# An antibody Fv against a Pseudomonas Cro/CI family regulator

Our target was a Cro/CI family transcriptional regulator from Pseudomonas: MDGNLGTRLKEERKRLLLSQHDFGAAGGVAENAQGHYERGERLPKSDYLMAVRKIGADVLYVLTGEHESVSSASLSNAEAKIVGHYRELDSIDKSSVSRIASSLSKE

Our starting Fv, numbered sequentially along each chain, was: VH: EVKLEESGGGLVQPGGSMKLSCVASGFTDGRYWVNWVRQSPEKGLEWVAEIYTSSSEIVTYYAESVKGRFTISSDKSKRSVYLQMNNLRAEDTGIYFCSLRIDLAQYWGQGTLVTVSS VL: QAVVTQESALTTSPGETVTLTCRSSTGAVKSGYLVNWVQEKPDHLFTGLIGGTSKRLPGVPARFSGSLIGDKAALTITGAQTDDEAIYFCALLQIEGVVFGGGTKLTVL

The predicted pose of the binder on its target:
């Protein structure tokens, strides 16, 4: 399990410009519980994650480390398949695909 | 600048159908919420339906008063959200607004009037 | 389902501080949900003021602030102006939808 879930949760809170108190309240928890989540001392539950998603937290990123940085409205079916396959690759193969895409896009 | 424009309102008889549109522009696609909210003198502001959109999912929610009669949907290529309203009742009369939420930011349209009357 | 209650009307004067409140029938407005504040001016002009219970939205004057006071959400206008005369709605964002309050008509005399 990646040990950075709490760090990514903190990143999303800071991106939204919210204090631990206000972000935690949005998720239904007190400030100290929010602090525990961010330090990795306690894992958040699904109802908390659904609630903070409502305010714009990127819960997929918090859980997986992958941002929704690309708009789904801008992806074709072919592009979506490529992204799906890429996500299943190990780190070495991800690097290879990234190098190929970078090289070909430069022409 | 985000802009929202509702359309499709008008006069309809009880039991009829109507489709509202909300065209949104001036924002980068991504994760966002769109809500239909209606206003009437009797009930004030009343939430009607919500659609959450992300690259991986689309989730919809409905007020109990409209479940089974109304359907919210979207067409991302047209930057549009729709509200299909069937089996309309007098109590559905009101001004219908679409509201867009991106993170904490909120945007509202100018509304479209729906009148359900014989 | 929750019912959200607001003062029906408040009167203030220019330069005064006024606080509007927002209470939920299901208990304290404190956690699990966000409170948004929206201003309505004539001809159904809705403008978002506060998101995330306390975050002032871009372009909103600094005199507007949102907070939790006890078990209620609050919108405070510090130094009210005559053009703040409007109807103010709170919205309780729930996981499955949104609940609006009845609105507070603010008069600035």
């Amino acid at each position: 399990m990646d040990g950075n879930l709490g760090t990514r949760l903190k990143e999303e809170r800071k991106r939204l410009l919210l204090s631990q108190h206000d972000f935690g309240a949005a998720g239904g928890v007190a400030e100290n519980a929010q602090g525990h989540y961010e330090r990795g001392e306690r894992l958040p539950k699904s109802d908390y994650l659904m609630a903070v998603r409502k305010i714009g937290a990127d819960v997929l990123y918090v859980l997986t480390g992958e941002h929704e940085s690309v708009s789904s409205a801008s992806l074709s079916n072919a592009e979506a398949k490529i992204v799906g396959h890429y996500r299943e690759l190990d780190s070495i193969d991800k690097s290879s695909v990234s190098r190929i895409a970078s090289s070909l896009s430069k022409e | 600048e985000v802009k929202l424009e509702e359309s499709g309102g008008g006069l309809v008889q009880p039991g009829g159908s109507m489709k509202l549109s909300c065209v949104a522009s001036g924002f980068t696609d991504g994760r966002y919420w769109v809500n239909w909210v209606r206003q009437s003198p009797e009930k004030g502001l009343e939430w009607v339906a919500e659609i959450y959109t992300s690259s991986s999912e689309i989730v919809t929610y409905y007020a109990e008063s409209v479940k089974g009669r109304f359907t919210i949907s979207s067409d991302k290529s047209k930057r549009s959200v729709y509200l299909q309203m069937n089996n309309l009742r007098a109590e559905d009369t009101g001004i219908y607004f679409c509201s867009l939420r991106i993170d904490l930011a909120q945007y509202w349209g100018q509304g479209t009037l729906v009148t359900v009357s014989s | 389902q929750a019912v959200v209650t607001q003062e029906s009307a408040l009167t203030t004067s220019p330069g005064e501080t006024v606080t509007l409140t927002c209470r939920s029938s299901t208990g304290a407005v404190k956690s699990g949900y966000l409170v948004n504040w929206v201003q309505e001016k004539p001809d159904h002009l809705f403008t978002g003021l506060i998101g995330g219970t306390s975050k002032r939205l871009p372009g909103v004057p600094a005199r507007f602030s949102g907070s939790l006071i006890g078990d209620k959400a609050a919108l405070t206008i510090t130094g009210a102006q005559t053009d703040d005369e409007a109807i103010y709605f709170c919205a309780l964002l729930q996981i499955e939808g949104v609940v609006f309050g009845g609105g507070t008509k603010l008069t600035v005399l």

Nothing was measured in a lab: every structure and outcome here was a computed prediction.

## The VL loops beside target L18 and A25

We began with VL G32Y, and with it in place the binder was predicted to underperform the starting design. This CDR-L1 glycine had shared a backbone-to-backbone hydrogen bond with A25, in a target helix. Tyrosine may have disturbed that close approach, but the variant could not be placed reliably on the target, so the cause stayed open.

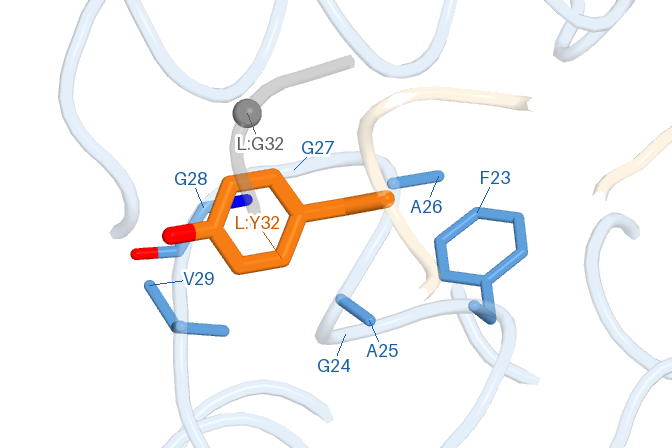
VL G32Y is laid onto the earlier pose near target A25 to G28, with the old residue in gray, the new side chain in orange and the target's residues in blue. The close-ups each come from a single predicted structure, whose polar contacts are dashed; the description keeps to bonds found in a majority of the models.

In round two, predicted binding after VL G52D was worse than that of the starting design. The glycine, in CDR-L2, had just grazed target L18. We had no dependable structure for the aspartate, though a charge beside a leucine could plausibly lose its surrounding water without finding a partner in return.

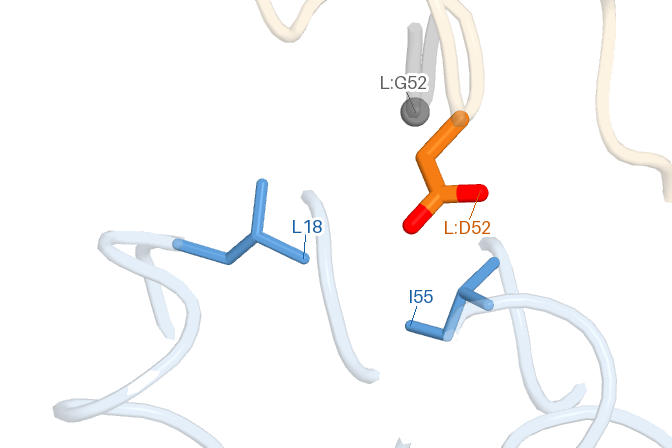
VL G52D is overlaid on the earlier pose beside target L18 and I55.

With VL Y33N, back in CDR-L1, the binder's modelled hold on the target was about the same. The tyrosine had only brushed target A25 and A26, and the asparagine's position was uncertain. The ring apparently contributed little in this setting, and we stayed with the starting design.

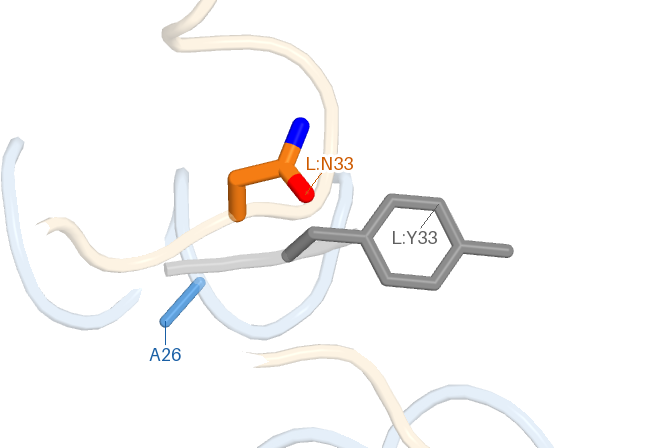
VL Y33N is shown with target A26.

## The VH loops and the edge of CDR-L1

Round four brought VH S55N, with which the binder was expected to roughly match the starting design. This CDR-H2 serine had made glancing contact with target E68 and V70. The variant's pose was unresolved, but exchanging one small polar side chain for another may have altered little. We kept the serine.

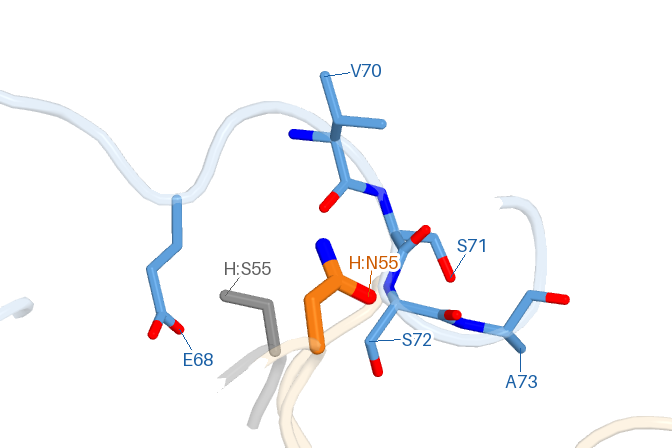
VH S55N is laid onto the earlier pose near target E68, V70 and S71.

After VH L104F, computed binding was worse than that of the starting design. The leucine, in CDR-H3, had rested against target L18. Phenylalanine is hydrophobic too, but larger and flatter, so its shape may have suited the space less well. Without a trustworthy pose, that remained an inference.

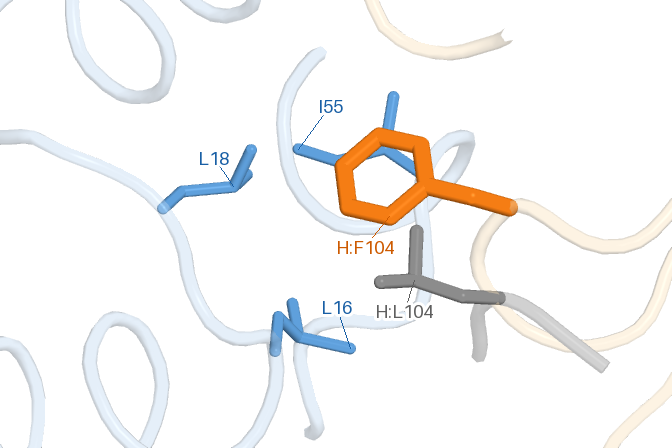
VH L104F is shown among target L16, L18 and I55.

With VL S31F, in round six, the predicted hold loosened. The serine had sat in CDR-L1, just within reach of target A25 and G28. Those small residues leave the target's backbone near the surface, perhaps offering no pocket for a ring arriving from this position, although the variant's contacts could not be established.

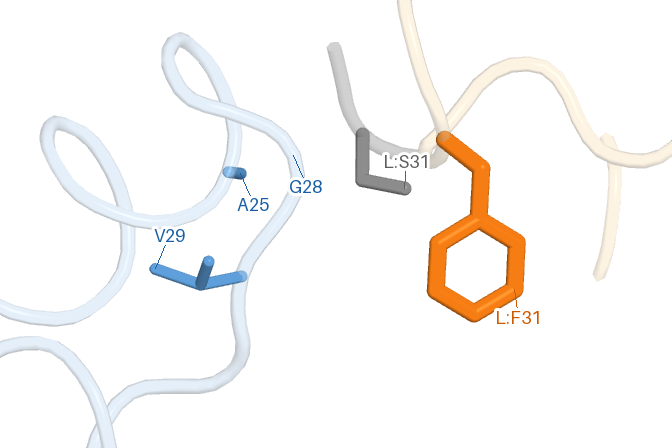
VL S31F is overlaid on the earlier pose beside target A25, G28 and V29.

With VH D29Y in place, the binder about matched the starting design in the prediction. Neither residue at this CDR-H1 position made lasting contact with the target. A hydrogen bond from VH S56 to target E68 disappeared at no evident cost, and the starting sequence remained the best design so far.

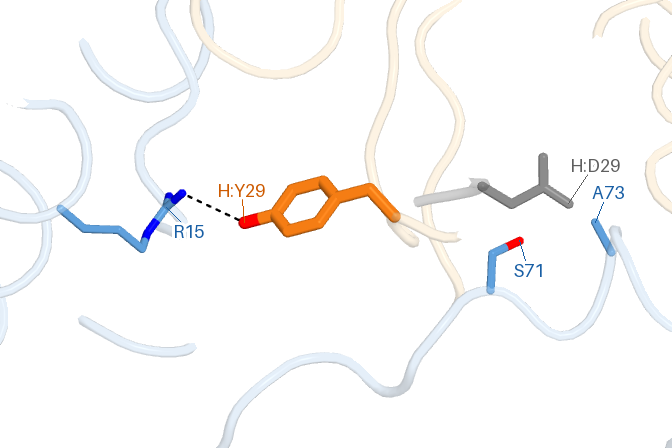
VH D29Y is shown with target R15, S71 and A73.

## CDR-L3 and CDR-L1

Round eight was VL Q94P, and predicted binding was better than that of the best design so far. The glutamine, in CDR-L3, had hydrogen-bonded to target K54 through its backbone. Proline kept that bond, and the backbone of neighboring VL I95 gained one to the same lysine. Because proline restricts a chain's motion, it may have steadied the loop with its carbonyls facing K54. We carried this mutation forward.

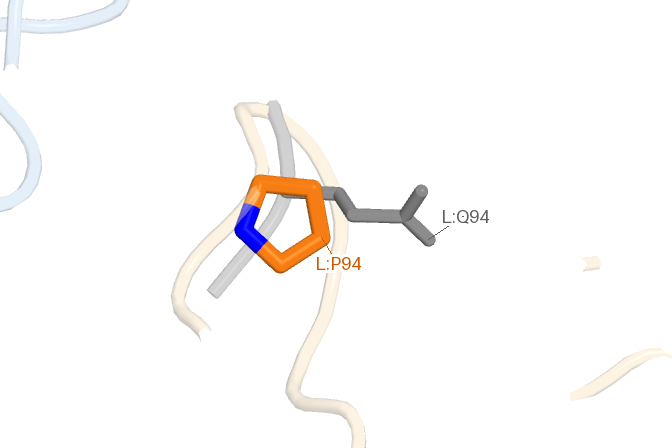
VL Q94P is shown with no target residue close enough to be drawn.

With VL K30H added, the modelled hold loosened. The CDR-L1 lysine had only skimmed target A25, and the histidine variant gave no reliable pose. So faint a contact did not explain the decline, and the lysine stayed.

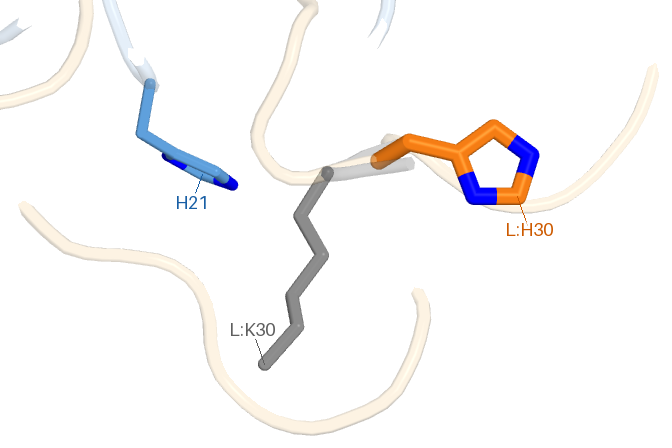
VL K30H is shown near target H21.

With VL L34V in place, the binder was predicted to outperform the best design so far. Both side chains at this CDR-L1 position nestled against target A26 and I55, so the differences lay elsewhere. VH W33 gained packing against target R53, and VH L104 against I55. Meanwhile VH R101 and VL I95 lost their hydrogen bonds to target K54, and I95 came away from target A51. The shorter valine may have let the partners settle differently while still covering the hydrophobic patch. It joined VL Q94P in the design.

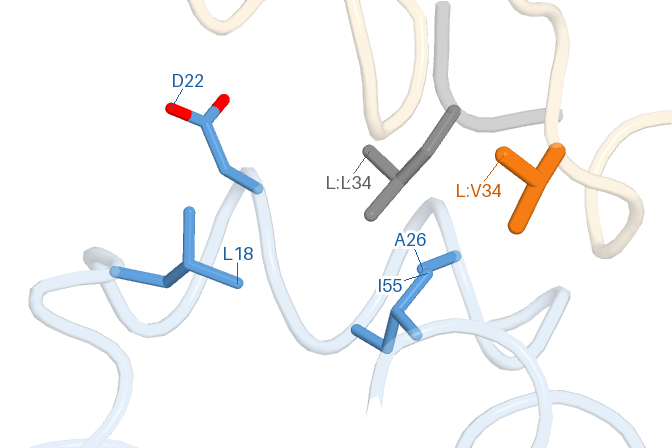
VL L34V is shown among target L18, D22, A26 and I55.

## The polar VH contacts and the CDR1 loops

In round eleven, computed binding after VH S56N was worse than that of the best design so far. Serine and asparagine alike made only light contact with target L60 and E68. Next door in CDR-H2, VH S55 lost its hydrogen bond to the backbone of target S69. The larger side chain may have nudged the loop, but the contacts did not establish a cause, and the mutation was dropped.

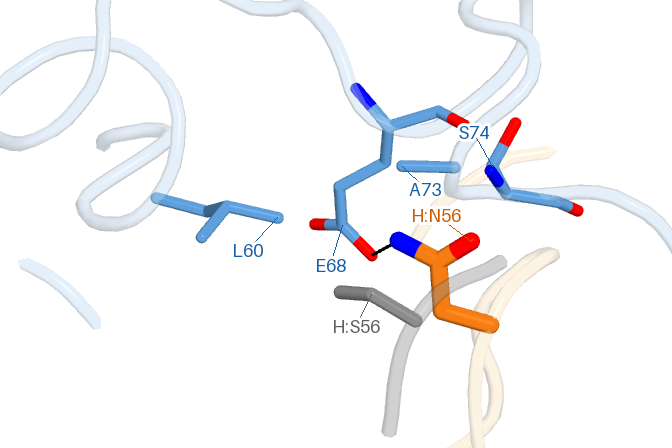
VH S56N is shown with target L60, E68, A73 and S74.

VL Y33N then came up again, on the updated design, and the predicted hold was essentially unchanged. Tyrosine had still only grazed target A25 and A26, while asparagine made no consistent contact. Once more there seemed to be little to lose, and we retained the tyrosine.

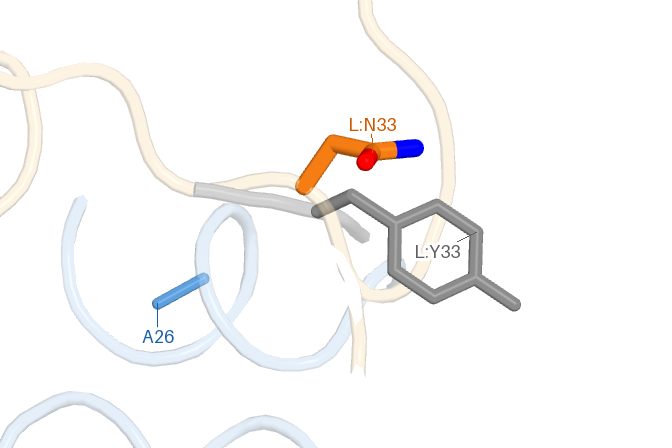
VL Y33N is shown beside target A26.

With VH R101V in place, the binder was predicted to underperform the best design so far by a wide margin. This CDR-H3 arginine had sat close to target K54, so you might have expected relief from removing one of two like charges. Instead, the variant could not be positioned with confidence. Arginine may have supported the loop's shape in a way that a short, branched valine could not, but its contacts did not account for so large a loss. We kept it.

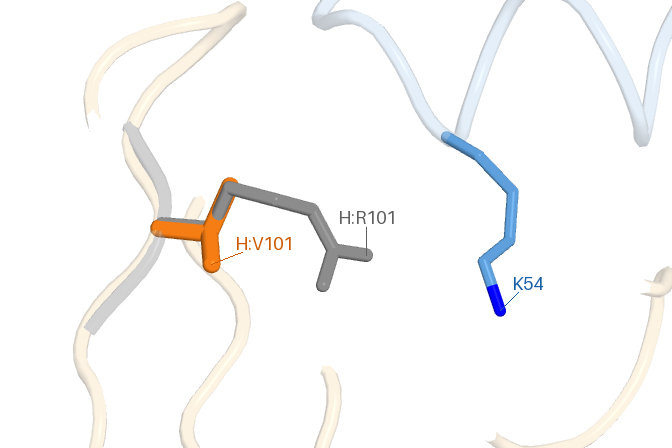
VH R101V is laid onto the earlier pose next to target K54.

After VH S55A, expected binding was on par with that of the best design so far. Alanine kept the backbone hydrogen bond to target E68 but, lacking a hydroxyl, lost the serine's side-chain bonds to E68 and the backbone of S69. Such bonds can be worth little when water can replace them. This also suggested that losing the S69 bond alone had not caused the decline with VH S56N. The alanine was not adopted.

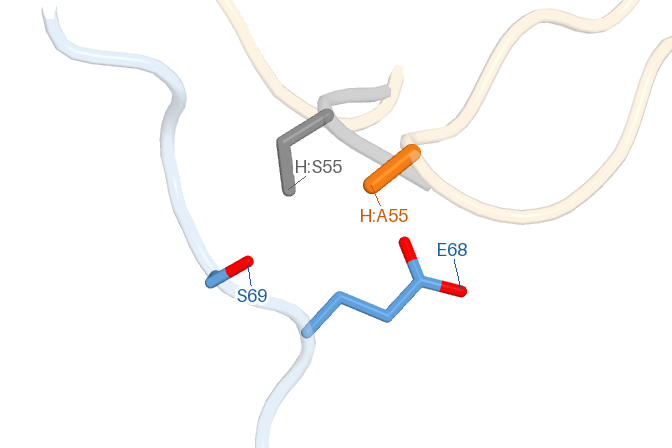
VH S55A is shown with target E68 and S69.

With VH G30I, in round fifteen, the modelled hold tightened. The CDR-H1 glycine had made no stable contact, whereas isoleucine just reached target E68 and V70. Farther away, VH R101 regained its hydrogen bond to the backbone of target K54, the backbone of VL I95 bonded to K54 again, and VL K55 packed against target L17. The benefit may therefore have come partly from how the whole Fv was seated. We carried the isoleucine forward.

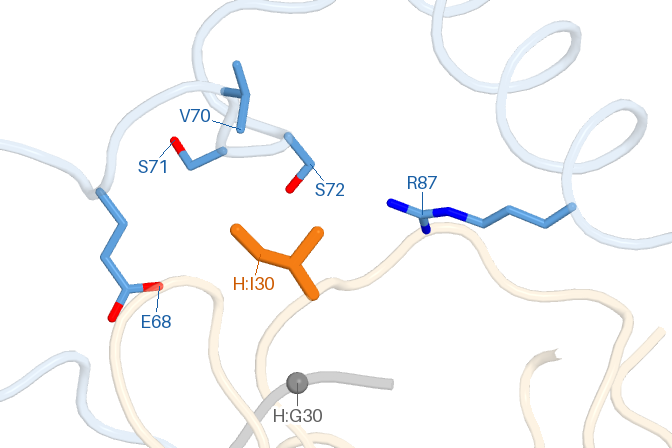
VH G30I is shown near target E68, V70, S71 and S72.

With VL K30G in place, the binder was computed to roughly match the best design so far. The lysine had no persistent target contact by then, and glycine merely brushed target A25. The lysine's charge thus seemed dispensable, which made its loss an unlikely explanation for the earlier histidine result. The design stayed as it was.

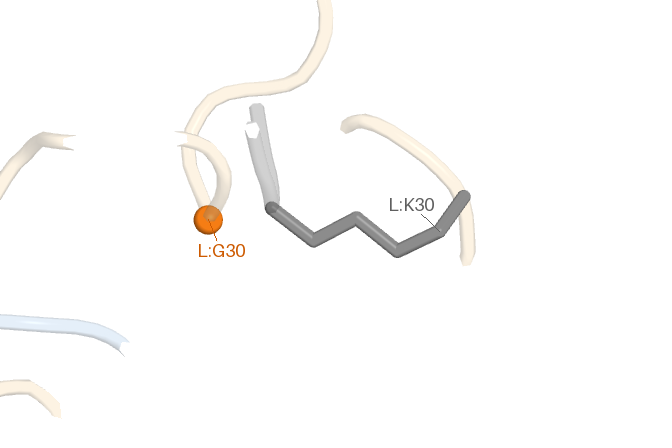
VL K30G is shown with no target residue within drawing distance.

After VL G32F, predicted binding was better than that of the best design so far. The glycine had lightly touched target A25, A26 and G28, yet phenylalanine made no steady contact of its own. Its neighbor VL Y33 now lay against target A26, G27 and G28, while VL S54 lost a hydrogen bond to target D22 and VL K55 lost its packing against L17. The mutation, which we kept, may have reshaped CDR-L1 to present that neighboring ring.

Recall that tyrosine at this same position had fared worse. Back then the glycine had a backbone bond to target A25, and the three other retained mutations were absent. Either that context or tyrosine's hydroxyl could have made the difference.

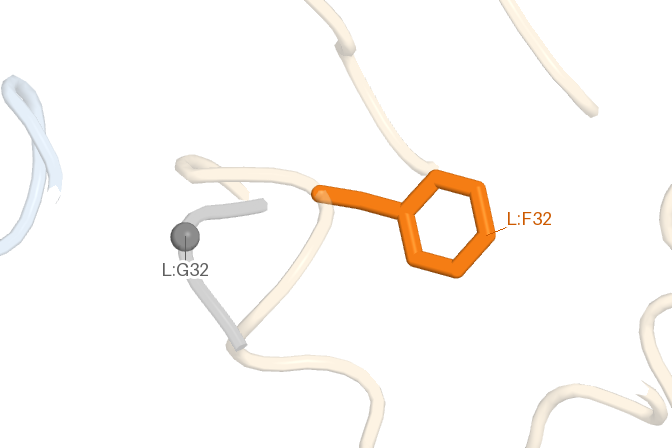
VL G32F is shown with the old binder laid onto the new pose and no target residue close enough to be drawn.

## The interface as a whole

The best design overall combined VH G30I with VL G32F, L34V and Q94P. It was predicted to bind far better than the start, with a confidently modelled interface, and its sequence was: VH: EVKLEESGGGLVQPGGSMKLSCVASGFTDIRYWVNWVRQSPEKGLEWVAEIYTSSSEIVTYYAESVKGRFTISSDKSKRSVYLQMNNLRAEDTGIYFCSLRIDLAQYWGQGTLVTVSS VL: QAVVTQESALTTSPGETVTLTCRSSTGAVKSFYVVNWVQEKPDHLFTGLIGGTSKRLPGVPARFSGSLIGDKAALTITGAQTDDEAIYFCALLPIEGVVFGGGTKLTVL

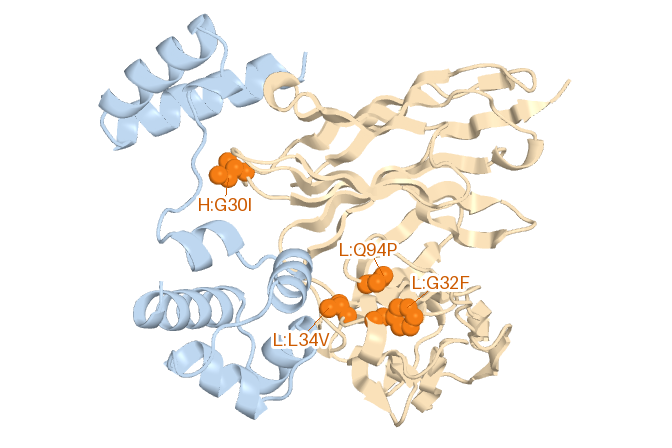
The whole final complex is shown with the target in pale blue, the binder in pale orange and the side chains that differ from the start as orange spheres.

So what did this target want? The predictions favored a binder that surrounded target K54, with an acid at VH E50, packing from VH W33 and VL L93, and backbone hydrogen bonds from a CDR-L3 carrying proline at 94. Other charged pairs flanked it: VH E57 with target R53, VH D103 with target R15, and VH R31 with target D58. None of those salt bridges was mutated, so their individual worth went untested.

For the hydrophobic patch around target A26 and I55, the predictions favored aliphatic side chains, with valine at VL 34 and leucine at VH 104. They also favored isoleucine at VH 30, against target E68 and S69, and phenylalanine at VL 32, with the ring of VL Y33 lying across target A26 to G28.

Above all, the predictions favored keeping VH R101 over valine, despite the like charge nearby. They also argued against an acid at VL 52, phenylalanine at VH 104 or VL 31, histidine at VL 30, asparagine at VH 56 and, at least in the starting design, tyrosine at VL 32.